Biochemist: The target is a head-to-tail connector complex protein: MTNLHTVNDLDELPVGAEIEDREGDTATHLGNGVWSVTGFAETVWSSFFRFPVALTSPSSPLAPENEVIRTISALDALPNGSVIVGIDALRLTFVKQGGHWIDPTKRPGDTYNVRAFVHARRWGFKVGYRPQYV
The starting design is a 65-residue minibinder: MSEDQRRAVYEIEAAFGIRDPETKRLLREIAASDSPEDQEFLAEIWEAARRFREANGLDLDGRPR
How does it sit?

Structural biologist: Every structure and binding effect here is computed, not measured. Residues numbered above 65 are the target's. The binder's three helices gather around the target helix bearing Val114, Phe117, Val118 and Arg121, while its first loop meets Asp110 and Tyr112.

Biochemist: The first step is L27Y with I45L. Leu27 rests on Val114, Ile45 on Phe117. State whether the pair is favourable or unfavourable for binding.

Structural biologist: Strongly unfavourable, by prediction. Both contacts survive and Leu45 adds Ile72, but Ala48 leaves Phe117. The new shapes may disturb the packing.

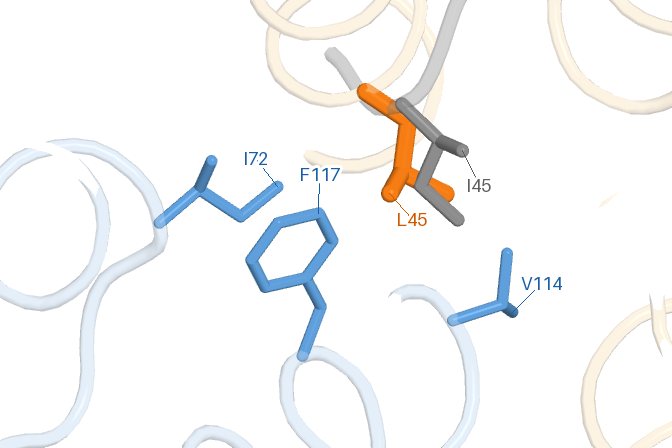
I45L beside target Ile72, Val114 and Phe117, with the old side chain gray, the new orange and target residues blue. Dashes in these pictures mark polar contacts in a single prediction; the text goes by what most predictions agree on, which may be fewer bonds.

Biochemist: Phe16 lies against Asn113 and Phe117, with a backbone hydrogen bond to Thr111. Arg19 salt-bridges Asp110, near Arg107. Do F16T and R19Y make a better binder?

Structural biologist: No, a far worse one is predicted, with no dependable pose. Losing both an aromatic ring and a charge pair is probably costly.

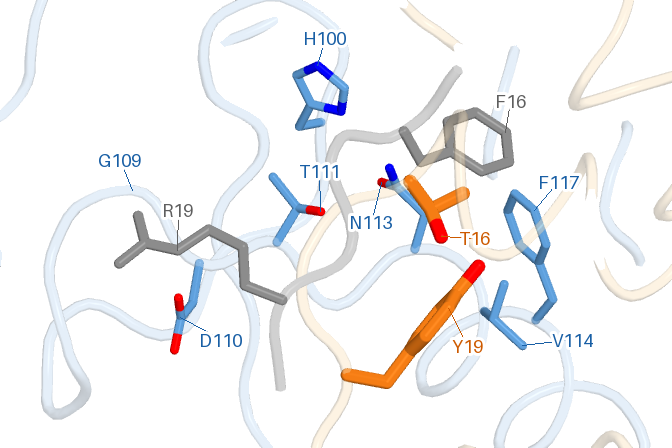
F16T and R19Y near target Asp110, Thr111, Asn113 and Phe117.

Biochemist: Glu11 has no lasting target contact, and Glu44 grazes Ile72. Are E11A and E44A expected to enhance or reduce affinity?

Structural biologist: Expected to reduce it. The alanines add nothing, while Asp20 loses Tyr112, Glu22 loses Arg115 and Leu27 loses Val114. The effect seems indirect.

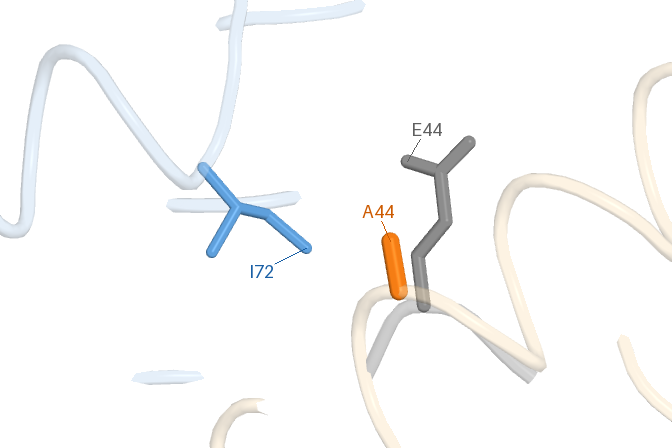
E44A beside target Ile72.

Biochemist: Asp20 meets Tyr112 and salt-bridges Arg115; Phe41 nestles among Ile72, Phe117, Val118 and Arg121. Are D20Y and F41L favourable or unfavourable?

Structural biologist: Predicted unfavourable. Tyr20 only brushes the target, and Leu41 loses Ile72 and Phe117. New salt bridges to Arg121 and Arg122 apparently cannot compensate.

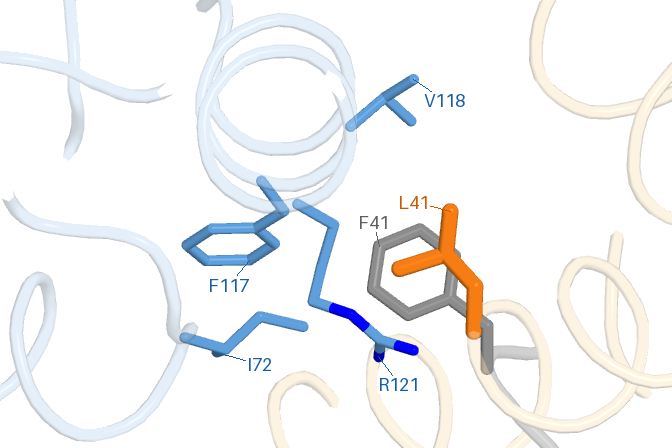
F41L among target Ile72, Phe117, Val118 and Arg121.

Biochemist: Ile18 leans on Val114, while Ala55 has no regular target contact. Do I18A and A55R improve the binder?

Structural biologist: Yes, in the model, so this becomes the baseline. Ala18 just skims Thr111, Arg55 finds no steady partner, and Glu22 loses Arg115. These contacts don't explain the gain.

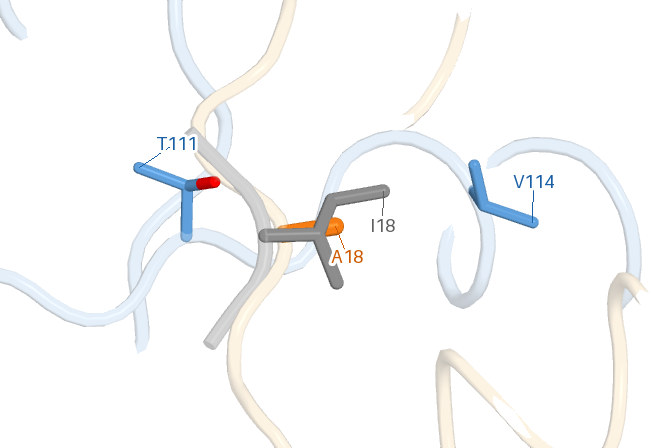
I18A near target Thr111 and Val114.

Biochemist: Arg19 pairs with Asp110, and Ala48 touches Phe117. Should R19S with A48I raise or lower affinity?

Structural biologist: It is expected to raise it, and both carry forward. Ser19 hydrogen-bonds to Asp110, Ile48 spans Ile72, Asp76 and Phe117, and Phe16 gains Val114, though Arg51 loses its bridge to Asp76. Fuller hydrophobic packing is plausible, but neither mutation is isolated.

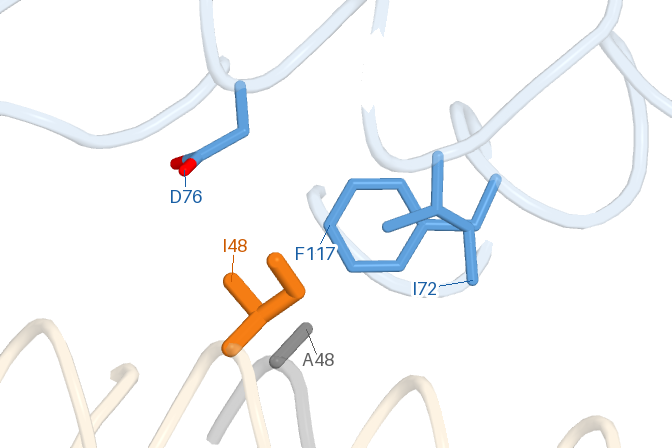
A48I beside target Ile72, Asp76 and Phe117.

Biochemist: Glu37 now grazes Arg121, and Ile45 sits on Phe117. State whether E37Y with I45M favours binding.

Structural biologist: Unfavourable, as modelled. Tyr37 stacks against and hydrogen-bonds to Arg121, and Met45 adds Val114, but Asp38 loses its Arg121 salt bridge and Leu26 leaves Arg115. The new contacts may come at the expense of better ones.

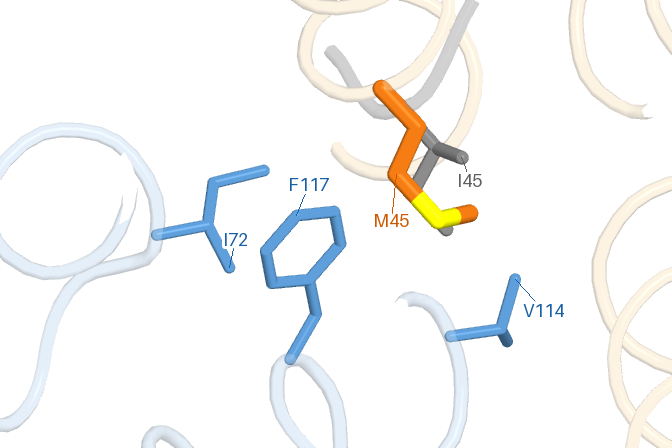
I45M near target Ile72, Val114 and Phe117.

Biochemist: Ala15 brushes His100; Ile48 covers Ile72, Asp76 and Phe117. Do A15E and I48V give a better binder?

Structural biologist: No, a much worse one is predicted. Glu15 still just brushes His100, Val48 keeps only Ile72, and Phe16 loses Val114, although Arg51 regains Asp76. Valine may be too short to fill the space.

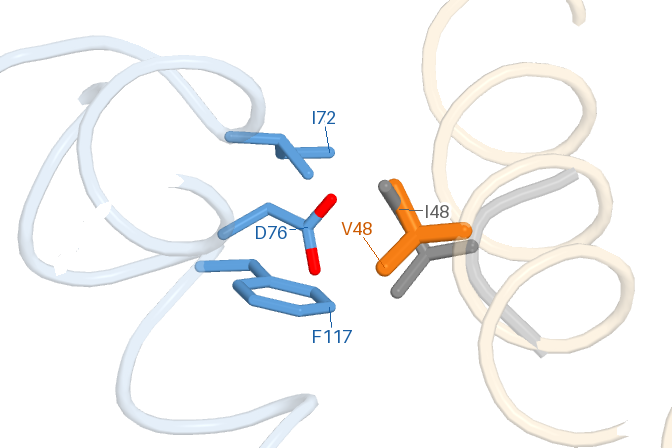
I48V beside target Ile72, Asp76 and Phe117.

Biochemist: Asp38 salt-bridges Arg121, and Glu44 skims Ile72. Are D38A and E44I expected to be affinity-enhancing or affinity-reducing?

Structural biologist: Expected to be sharply reducing. Ile44 settles on Ile72 and Ala18's backbone bonds to Thr111, but Ala38 disengages and Ser19 loses Asp110. Removing acids near Arg121 probably sacrifices useful attraction.

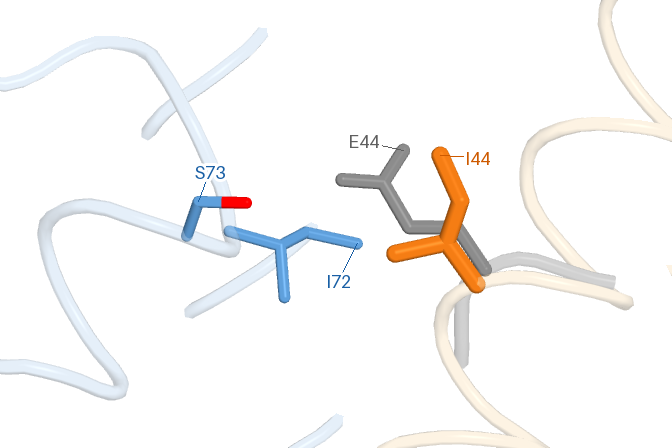
E44I near target Ile72 and Ser73.

Biochemist: Leu27 contacts Val114, and Arg51 lightly touches Asp76. Is L27F with R51M favourable or unfavourable?

Structural biologist: Very unfavourable in the prediction, which finds no reliable placement. As with tyrosine, a ring at 27 may fit poorly, though losing Arg51's charge could also matter.

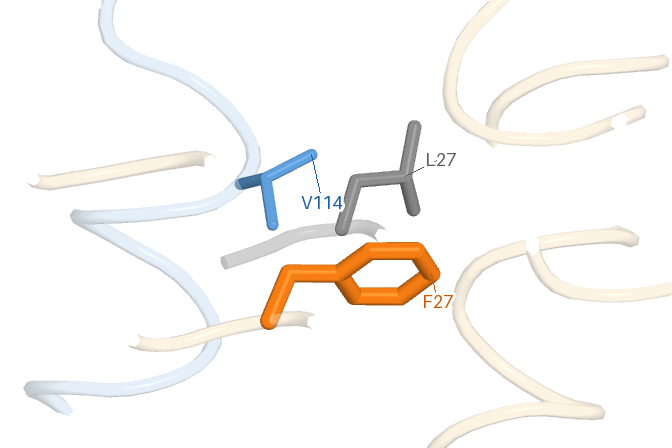
L27F beside target Val114.

Biochemist: Phe16 bonds to Thr111 and covers Asn113, Val114 and Phe117. Asp20 lies on Tyr112, near the like-charged Asp110. Do F16H and D20E make a better binder?

Structural biologist: No, computed binding is far worse. Neither new residue holds a contact, and Ser19 loses Asp110. Histidine may be too polar for that patch.

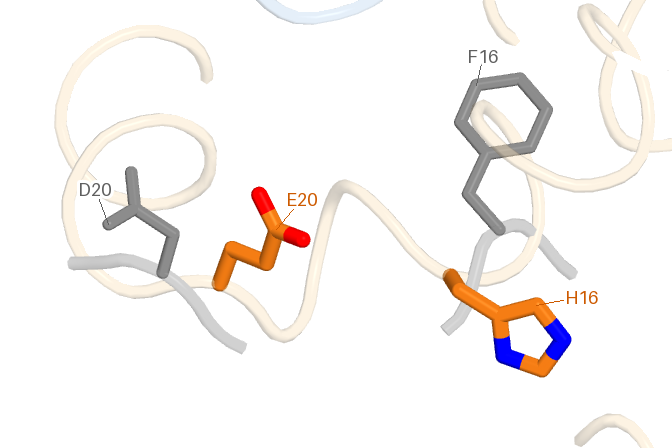
F16H and D20E, with the old binder laid onto the new pose and no target residue close enough to draw.

Biochemist: With Asp20 on Tyr112 and Leu27 on Val114, should D20T and L27Q enhance or reduce affinity?

Structural biologist: A large reduction is expected. Thr20 touches Asp110 and Tyr112, and Gln27 still meets Val114. A polar amide probably suits that greasy neighbour badly, outweighing any relief of charge repulsion.

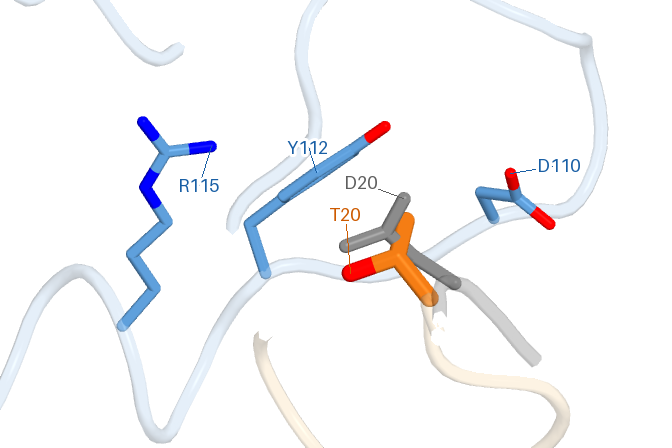
D20T near target Asp110, Tyr112 and Arg115.

Biochemist: Phe16 and Phe41 both touch Phe117, with Phe16 also on Val114 and Phe41 on Ile72. State whether F16M with F41L favours binding.

Structural biologist: Predicted unfavourable. Met16 adds a backbone hydrogen bond to Asn113 but loses Val114. Leu41 again gives up Ile72 and Phe117, and Asp38 trades Arg121 for Arg122. The rings seem to cover this surface better.

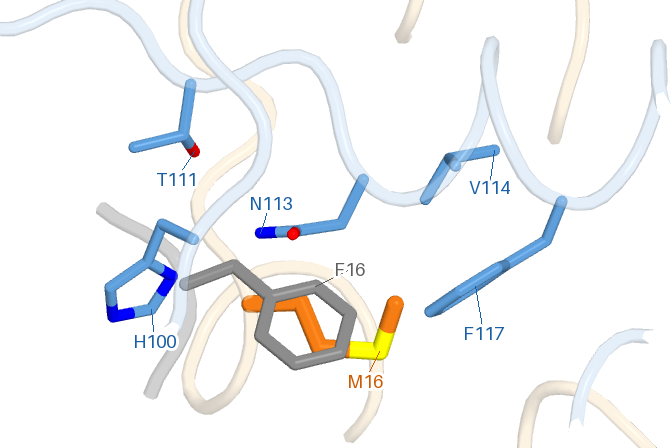
F16M near target Thr111, Asn113, Val114 and Phe117.

Biochemist: Ser19 hydrogen-bonds to Asp110, and Thr23 rests on Val114. Do S19R and T23V make a better binder?

Structural biologist: Yes, by prediction, giving a new baseline. Arg19 restores the Asp110 salt bridge, Val23 touches Tyr112 and Val114, and Asp20 gains a hydrogen bond to Tyr112. Charge pairing and swapping a hydroxyl for a methyl could both help.

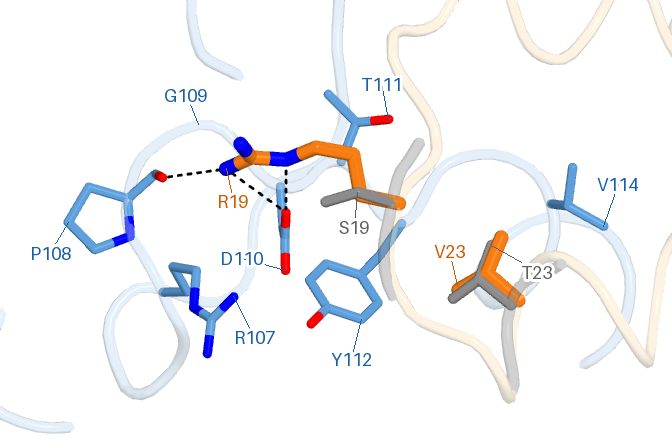
T23V and S19R near target Asp110, Tyr112 and Val114.

Biochemist: Phe16 spans Asn113, Val114 and Phe117, and Ile45 also meets Phe117. Are F16A and I45K expected to raise or lower affinity?

Structural biologist: Expected to lower it greatly, and no trustworthy pose emerges. Removing a ring and placing a charge beside Phe117 likely undermine the hydrophobic centre.

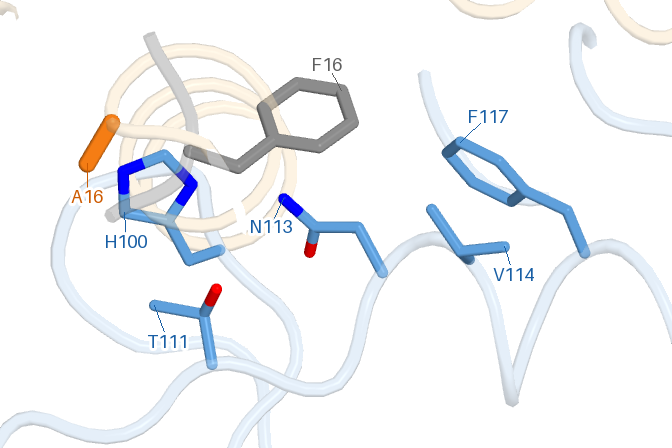
F16A near target Asn113, Val114 and Phe117, with the variant laid onto the earlier design's pose.

Biochemist: Ala15 grazes His100, and Leu26 lies along Arg115. Are A15F and L26Q favourable or unfavourable?

Structural biologist: Highly unfavourable, as computed, with the placement again uncertain. Phe15 might crowd the edge, or Gln26 weaken nonpolar packing; the contacts cannot say.

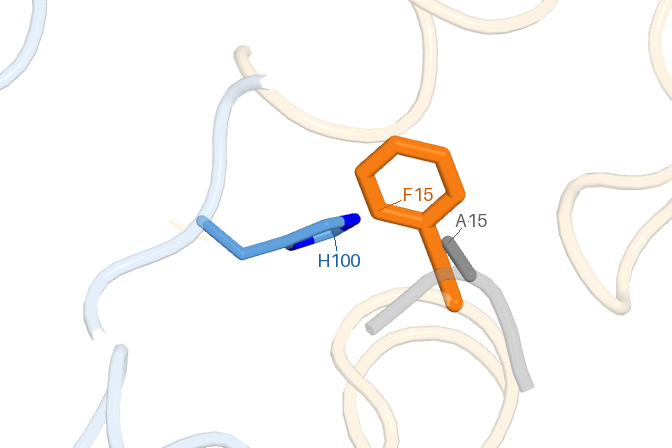
A15F beside target His100.

Biochemist: Which design comes out best?

Structural biologist: The one carrying I18A, T23V, A48I and A55R, with Arg19 restored. It is predicted to bind far better than the start, through a confidently modelled interface: MSEDQRRAVYEIEAAFGARDPEVKRLLREIAASDSPEDQEFLAEIWEIARRFRERNGLDLDGRPR

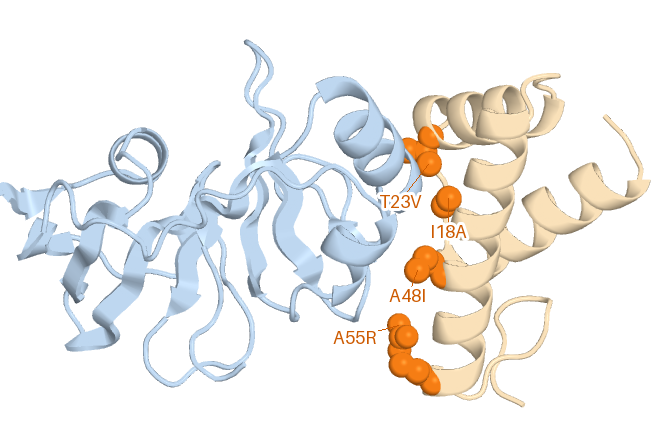
The final complex, target pale blue and binder pale orange, with side chains that differ from the start as orange spheres.

Biochemist: So what does this target want from a binder?

Structural biologist: Mutations came in pairs, so individual preferences are inferences. The predictions favour hydrophobic cover over Ile72, Val114, Phe117 and Val118: phenylalanine at binder positions 16 and 41, isoleucine at 45 and 48, valine at 23 and leucine at 27, with Leu26 along Arg115. Around it they favour Arg19 facing Asp110, Asp20 against Tyr112 and Asp38 facing Arg121. They disfavour shrinking 16, 41 or 48, putting rings at 27, introducing polar side chains into the hydrophobic centre, and stripping the acids near Arg121.